# Nanobody side-chain changes against a Hahella Suppressor of fused domain protein

The target was a Suppressor of fused domain protein from an unclassified Hahella, possibly just one domain of it.

Target sequence: MLGDDERRLVNDIRRTVILHDYISHWGQPISRTLCSNKKSQVDVEVYEFSSKEDGVYRLATIGISGQVLEGGGLANWEFLLSLPAEWEKEETSEVVNYLLDIMAYSLRPDVEVKVGNTIPETSLAPASWTTKAVLFDEPRGEPEEMSSFKVGHQVVDLIWLVPITEKERQLIKNSGIEEFDKWEAHSDNSLIDVKRMSIF

Starting nanobody: QVQLVESGGGLVQAGGSLRLSCAASGFDFSSDNAAWYRQAPGKEREWVAAIYSNSGGTKYADSVKGRFTISRDNAKNTVYLQMNSLKPEDTAVYYCYVRYYGDYWGQGTQVTVSA

Computed backbone of the complex, before any changes:
Amino acid sequence: MLGDDERRLVNDIRRTVILHDYISHWGQPISRTLCSNKKSQVDVEVYEFSSKEDGVYRLATIGISGQVLEGGGLANWEFLLSLPAEWEKEETSEVVNYLLDIMAYSLRPDVEVKVGNTIPETSLAPASWTTKAVLFDEPRGEPEEMSSFKVGHQVVDLIWLVPITEKERQLIKNSGIEEFDKWEAHSDNSLIDVKRMSIF
Amino acid sequence: QVQLVESGGGLVQAGGSLRLSCAASGFDFSSDNAAWYRQAPGKEREWVAAIYSNSGGTKYADSVKGRFTISRDNAKNTVYLQMNSLKPEDTAVYYCYVRYYGDYWGQGTQVTVSA
Repeated sequence: MLGDDERRLVNDIRRTVILHDYISHWGQPISRTLCSNKKSQVDVEVYEFSSKEDGVYRLATIGISGQVLEGGGLANWEFLLSLPAEWEKEETSEVVNYLLDIMAYSLRPDVEVKVGNTIPETSLAPASWTTKAVLFDEPRGEPEEMSSFKVGHQVVDLIWLVPITEKERQLIKNSGIEEFDKWEAHSDNSLIDVKRMSIF
Repeated sequence: QVQLVESGGGLVQAGGSLRLSCAASGFDFSSDNAAWYRQAPGKEREWVAAIYSNSGGTKYADSVKGRFTISRDNAKNTVYLQMNSLKPEDTAVYYCYVRYYGDYWGQGTQVTVSA
């Protein structure tokens, strides 16, 4: 059993390891938002990374990993949200708030965060988005080593939040992720385009 | 139209058992997670158990682990909560919950456990 000081140290180390990997691949973050939760011993941070190098604006969390889950165990993931460059200059509160809202929702005991699982269409998504459902995926547009972080004996997965349409979500649930991947391979639309139409 | 209907509640002595059922109509929830929540008078609604559609796994609140079992019968479009070794602290209105294009709650069924 770890004491409070040991838990704090482990959490600090995890934060440092993950942030180092983010910076190594995406450069210096352009912003950080701190979200304190009275029920949590670990604050959640949202880091934002510039779209300048590849046209992709990235938001990533640190601090979901290590949260105590209802029903036992610790969360072992962080989220990545990738958006077109045009979102980088918008007031960061809207998309940062969305990411934090999805995080809070995903910590509910009736939600299972696992690659291939989905969240049904939700009002948490910005009103202007057509893609109001969510797929949990591997971060396929990122280097393979970004799919998880080893922190001592702990493995923390980086889960890509893919905004999808409800039609796409139903295809995934009914026919599996491989069928969605087949349709996506033939689509001209980018998966990060949150205002896109369904790929089929 | 989507409806969830709970049944199986009642009055039972401590140490007894009850089985709650939640029948869904208007949709097939075999592809959706289901859960049971409960609310005692003057308290906030709290989560009790969940069953996941993709993995088939189950999860329980610490207060009910080892005593309660969630299960589902997809052919009957029904989720169950088997409650054993009931305690007075389990007294509450029990609600079925499914997320299917939104949050759907049943009307609740009263469980009362006497000392």

The site comprised target loops at Glu70–Gly71 and Arg108–Glu112, a strand carrying Asn117, and a helix spanning Arg169–Asn174. Numbering runs sequentially along each chain, without an antibody scheme.

All structures and binding effects here were computed rather than measured, and may be mistaken. Each step was compared with the reference, the best design up to that point.

## Step 1: Tyr101 to Leu

This CDR3 change outperformed the starting nanobody in silico and became the reference. Tyrosine had hydrogen-bonded to target Glu166 and Gln170, whereas leucine kept only the packing against Glu166. Those bonds were apparently dispensable, though the contacts did not explain the gain.

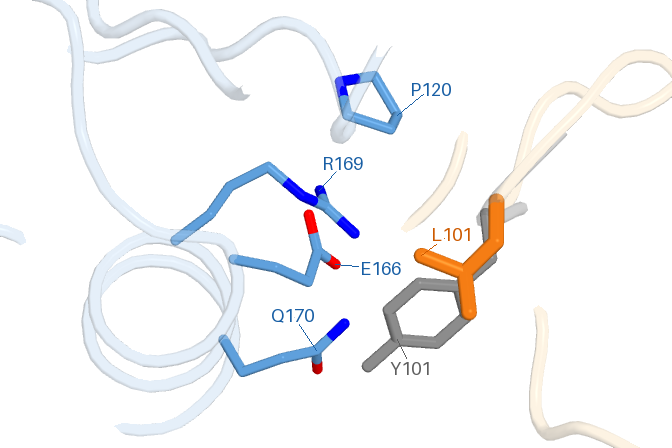
Tyr101 to Leu near target Glu166 and Gln170, with the old side chain gray, the new one orange and target residues blue. Each close-up shows one of several predicted models, with close polar atoms joined by dashes; the text follows the consensus of the predictions, so the two can differ.

## Step 2: Ser31 to Trp, Ser53 to Leu, Tyr100 to Ser

The predicted effect was strongly negative, and no reliable pose emerged. In CDR1, Ser31 had rested against target Lys173, hydrogen-bonding through its own backbone. Ser53 had no consistent contact, and Tyr100 only grazed the target. Tryptophan may have crowded the helix, but no change was isolated.

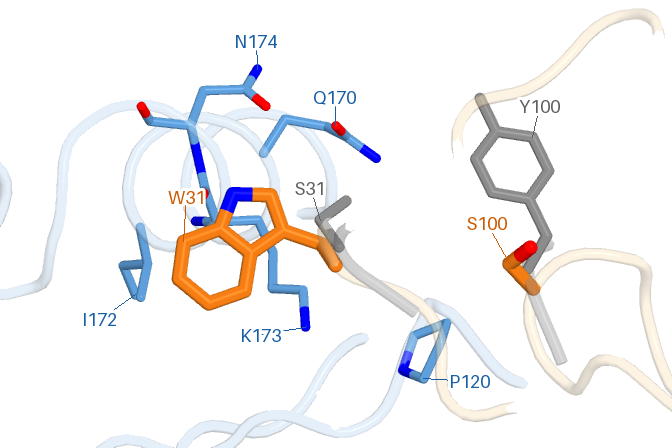
Ser31 to Trp and Tyr100 to Ser, overlaid on the earlier pose near target Gln170 and Lys173.

## Step 3: Ser31 to Thr, Tyr52 to Leu, Ser55 to Thr

This variant was far inferior by the score and could not be placed confidently. In CDR2, Tyr52 had lain against target Asp110 and Glu112 and hydrogen-bonded to the Pro109 backbone, while Ser55 bonded to Glu112. Losing the ring could have hurt, as could branching at either serine.

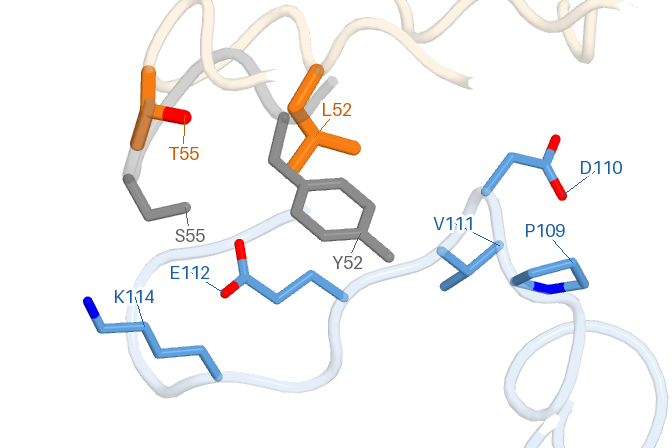
Tyr52 to Leu and Ser55 to Thr beside target Pro109, Asp110 and Glu112.

## Step 4: Ser55 to Asp

This change alone underperformed heavily in silico, leaving the pose uncertain. Serine's hydroxyl can donate a hydrogen bond to target Glu112. Aspartate normally cannot, and probably set two negative charges against each other.

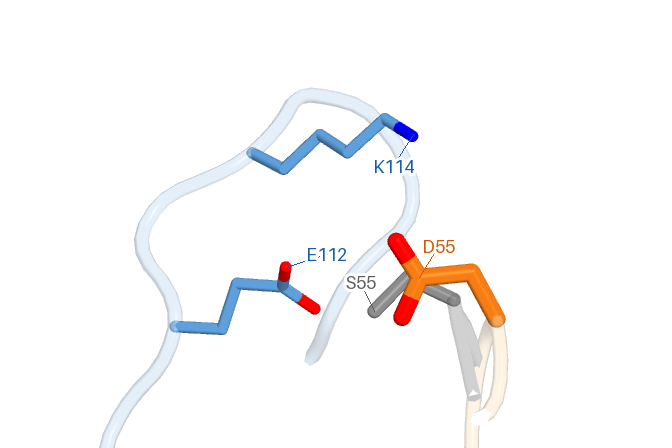
Ser55 to Asp, overlaid on the earlier pose near target Glu112 and Lys114.

## Step 5: Ser31 to Leu, Tyr52 to Ser, Lys59 to Arg

By the score, the trio was much inferior, with no dependable pose. In CDR2, Lys59 had hydrogen-bonded to the backbone of target Glu70 and packed against Gly71. Arginine kept the charge but altered the tip's shape, serine removed the ring at 52, and leucine added bulk at 31. Any could have been responsible.

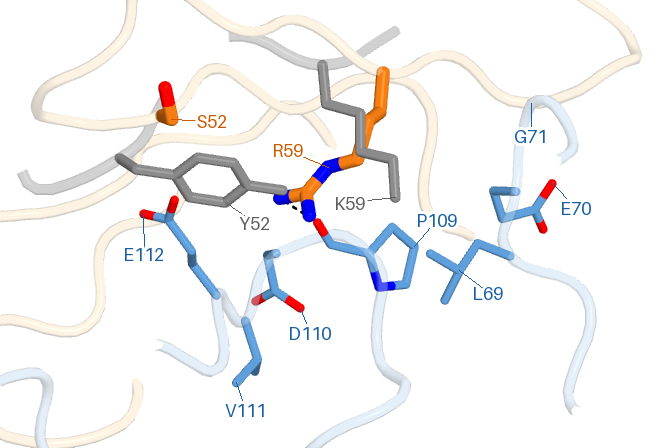
Lys59 to Arg and Tyr52 to Ser near target Glu70, Gly71 and Asp110.

## Step 6: Asp28 to Thr, Tyr52 to Phe, Tyr100 to Asp

The predicted effect was positive, and all three changes entered the reference. Binder position 28 had no stable contact before or after. Phe52 gave up the hydrogen bond to target Pro109 but packed along Asp110, Val111 and Glu112. Asp100 hydrogen-bonded through its backbone to target Arg169, which tyrosine had only brushed.

Elsewhere, binder Asn33 lost its bond to the target Asp110 backbone, Leu101 left target Glu166, and binder Arg99 came near the like-charged target Arg108. Broader ring packing or an acid beside the basic helix may have outweighed these costs.

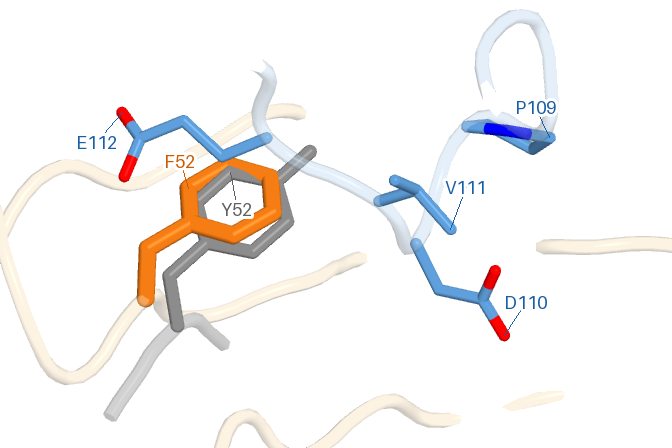
Tyr52 to Phe against target Pro109, Asp110, Val111 and Glu112.

## Step 7: Phe52 to Leu

Leucine greatly underperformed the new reference in silico and gave no trustworthy pose. Though also hydrophobic, it is smaller and branched, and presumably could not cover target Asp110–Glu112 as a flat ring did.

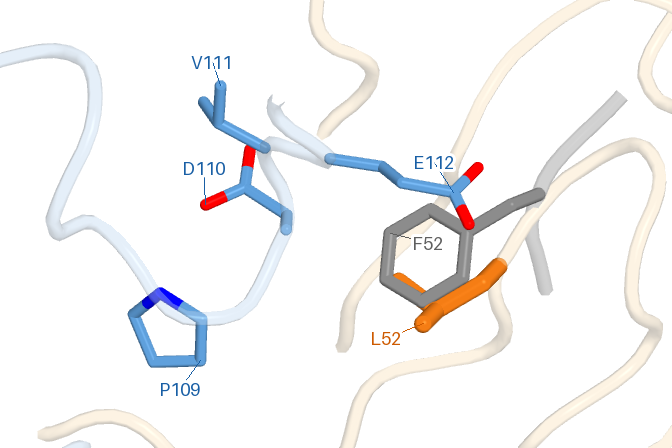
Phe52 to Leu beside target Asp110, Val111 and Glu112.

## Step 8: Ser31 to Asn, Tyr97 to Trp

This pair was superior by the score and became the reference. Asn31 packed against target Lys173, which serine by then scarcely reached. In CDR3, Trp97 kept the packing on target Asp110 but dropped tyrosine's hydrogen bond to Arg108.

Binder Asp32 also gained packing on Lys173. Binder Arg99 moved away from target Tyr105 and Arg108, bonding to the Thr118 backbone and resting against Pro120, while Asp100 lost its backbone bond to target Arg169. The benefit may have come from this wider rearrangement, and neither change could be credited alone.

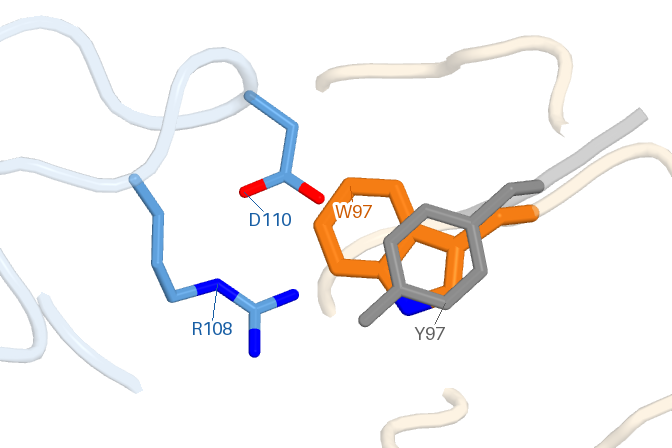
Tyr97 to Trp next to target Arg108 and Asp110.

## Step 9: Phe52 to Met

Methionine had a large negative predicted effect, and the pose became unreliable. A flexible hydrophobic chain seemed no better than leucine at replacing the ring over target Asp110–Glu112.

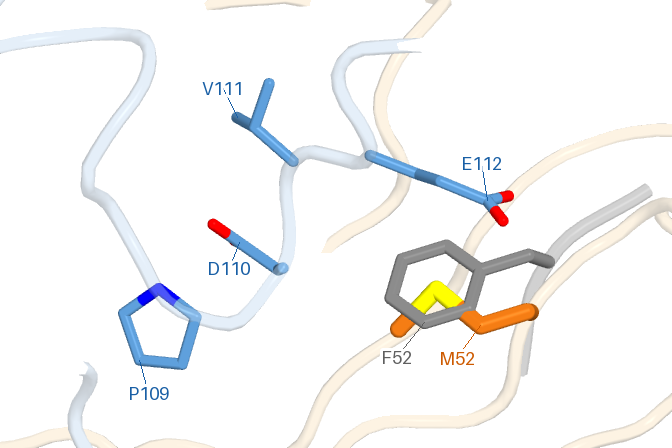
Phe52 to Met beside target Asp110, Val111 and Glu112.

## Step 10: Asp32 to Glu, Asp100 to Gln

Together these were far inferior by the score. In the reference, Asp100 formed salt bridges with target Arg169 and Lys173 and a hydrogen bond with Gln170. Neutral Gln100 merely grazed target Pro120. The longer Glu32 traded Asp32's salt bridge to Lys173 for one to Arg169, and approached the like-charged target Glu166.

Binder Asn31 gained hydrogen bonds to target Gln170, Lys173 and Asn174, while Arg99 lost its bond to target Thr118. The new bonds apparently could not make up for the disrupted charge pairing.

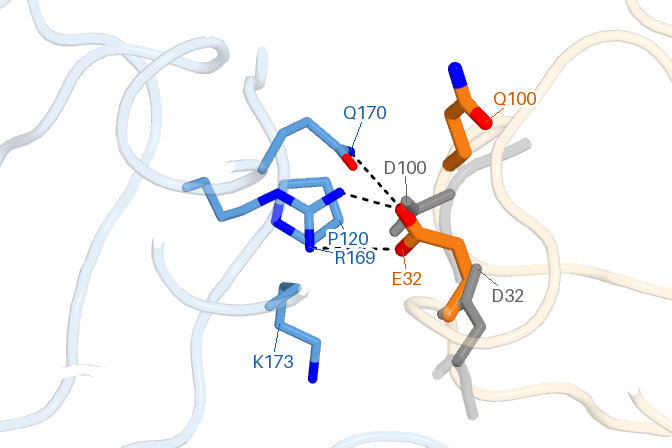
Asp100 to Gln and Asp32 to Glu near target Arg169, Gln170 and Lys173.

## Step 11: Asp100 to Val

In silico, valine underperformed by a wide margin, with no convincing pose. It offered neither charge nor side-chain hydrogen bonding to target Arg169, Gln170 and Lys173, which likely explained the drop.

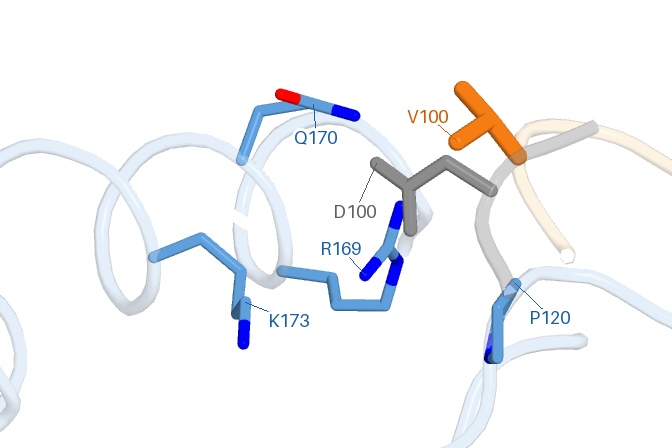
Asp100 to Val facing target Arg169, Gln170 and Lys173.

## Step 12: Lys59 to Tyr

The predicted effect was sharply negative, and the binder's placement was uncertain. Lysine's slender, positive side chain had reached the backbone of target Glu70. A rigid, neutral ring probably could not reproduce that fit.

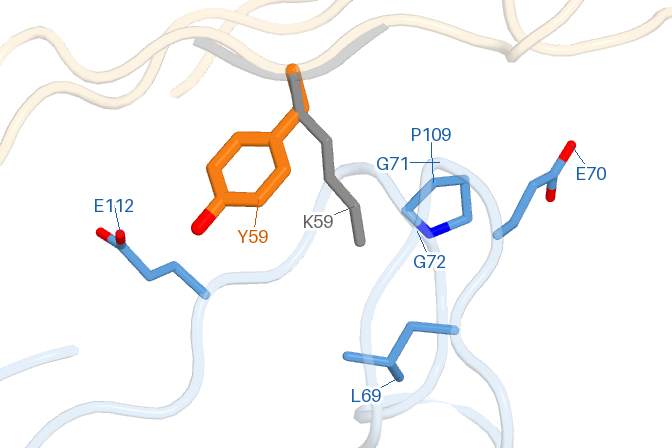
Lys59 to Tyr, overlaid on the earlier pose near target Glu70 and Gly71.

## Step 13: Phe52 to Leu

Retried in the current reference, leucine was again much inferior by the score and lacked a reliable pose. The changes at binder positions 31 and 97 had seemingly not relieved the need for a ring against target Asp110–Glu112.

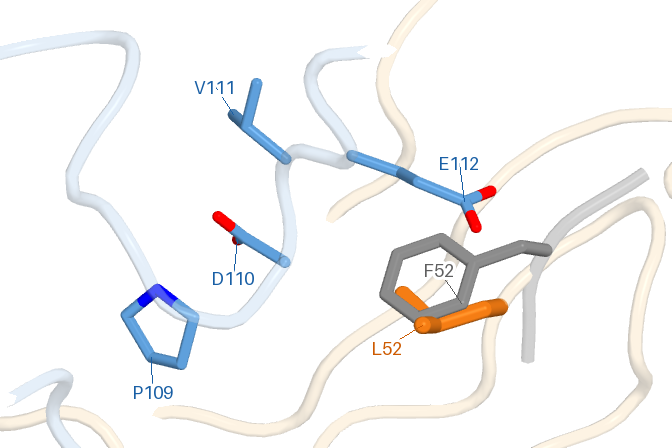
Phe52 to Leu near target Pro109, Asp110, Val111 and Glu112.

## Step 14: Asn54 to Thr, Asp100 to Gly

The pair underperformed severely in silico and yielded no credible pose. In CDR2, Asn54 had packed against and hydrogen-bonded to target Asn117, which the shorter threonine might not reach. Glycine removed Asp100's salt bridges, which might alone have accounted for the result.

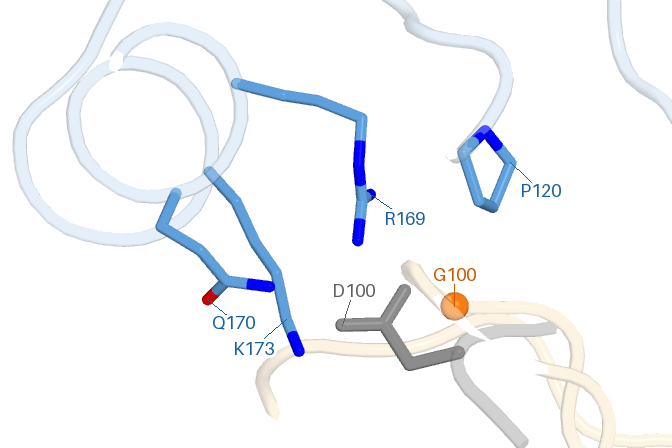
Asp100 to Gly, overlaid on the earlier pose near target Arg169 and Lys173.

## Step 15: Asp100 to Asn

The predicted effect was large and negative, with the pose unresolved. Asparagine nearly matches aspartate in shape and still hydrogen-bonds, so this was the clearest sign that the charge facing target Arg169 and Lys173 mattered.

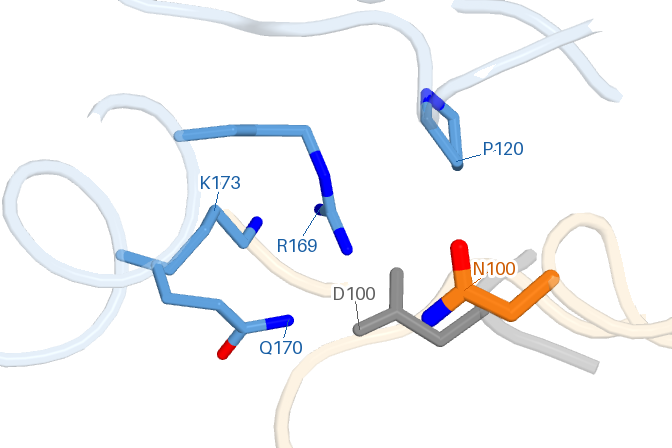
Asp100 to Asn facing target Arg169, Gln170 and Lys173.

## Step 16: Phe27 to Ile, Lys59 to Leu

This variant was markedly inferior by the score and had no settled pose. Leucine could not make Lys59's hydrogen bond to target Glu70. Phe27 had no lasting target contact but may have supported CDR1, so the cause remained ambiguous.

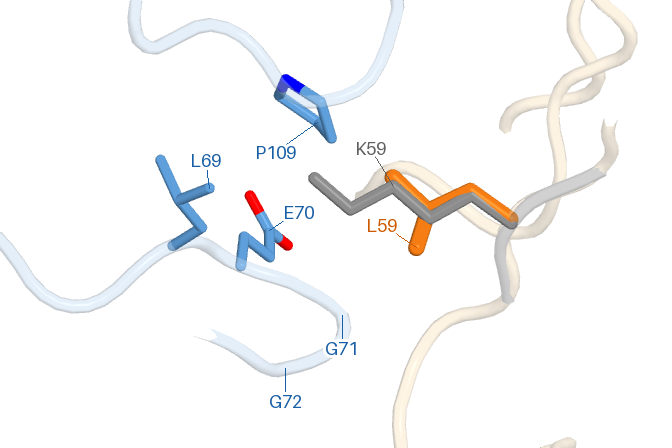
Lys59 to Leu, overlaid on the earlier pose near target Glu70 and Gly71.

## The best design

The step 8 design was best overall, far outperforming the start in silico with a confidently predicted interface. It carried Asp28 to Thr, Ser31 to Asn, Tyr52 to Phe, Tyr97 to Trp, Tyr100 to Asp and Tyr101 to Leu.

Final sequence: QVQLVESGGGLVQAGGSLRLSCAASGFTFSNDNAAWYRQAPGKEREWVAAIFSNSGGTKYADSVKGRFTISRDNAKNTVYLQMNSLKPEDTAVYYCWVRDLGDYWGQGTQVTVSA

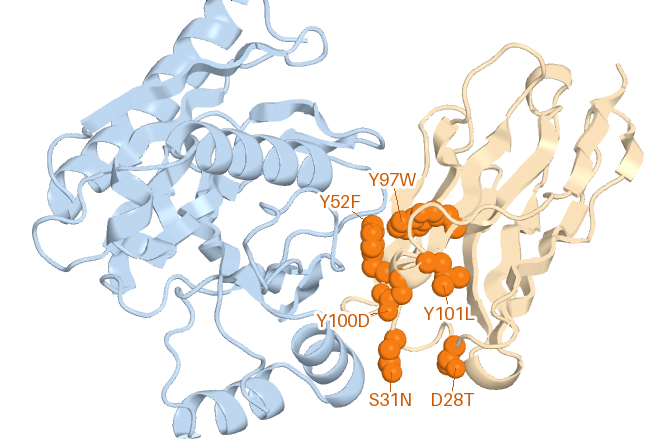
The final complex, with the target pale blue, the binder pale orange and side chains differing from the start as orange spheres.

## What this target wants from a binder

At the target's Arg169–Lys173 helix, the predictions favored short acids: binder Asp100 most clearly, supported by Asp32, with Asn31 packing alongside. Over the Asp110–Glu112 loop, they favored aromatic rings at binder positions 52 and 97 and a small hydrogen-bond donor, Ser55.

At the target's Glu70–Gly71 loop, they favored keeping binder Lys59. Framework Trp47 and Lys65 also contacted that loop, and Tyr37 bonded to target Asp110, but these three were never varied. Binder Asn54, facing target Asn117, was never changed alone.

The predictions argued against neutralizing Asp100, putting an acid at 55, using a non-aromatic side chain at 52, or replacing Lys59.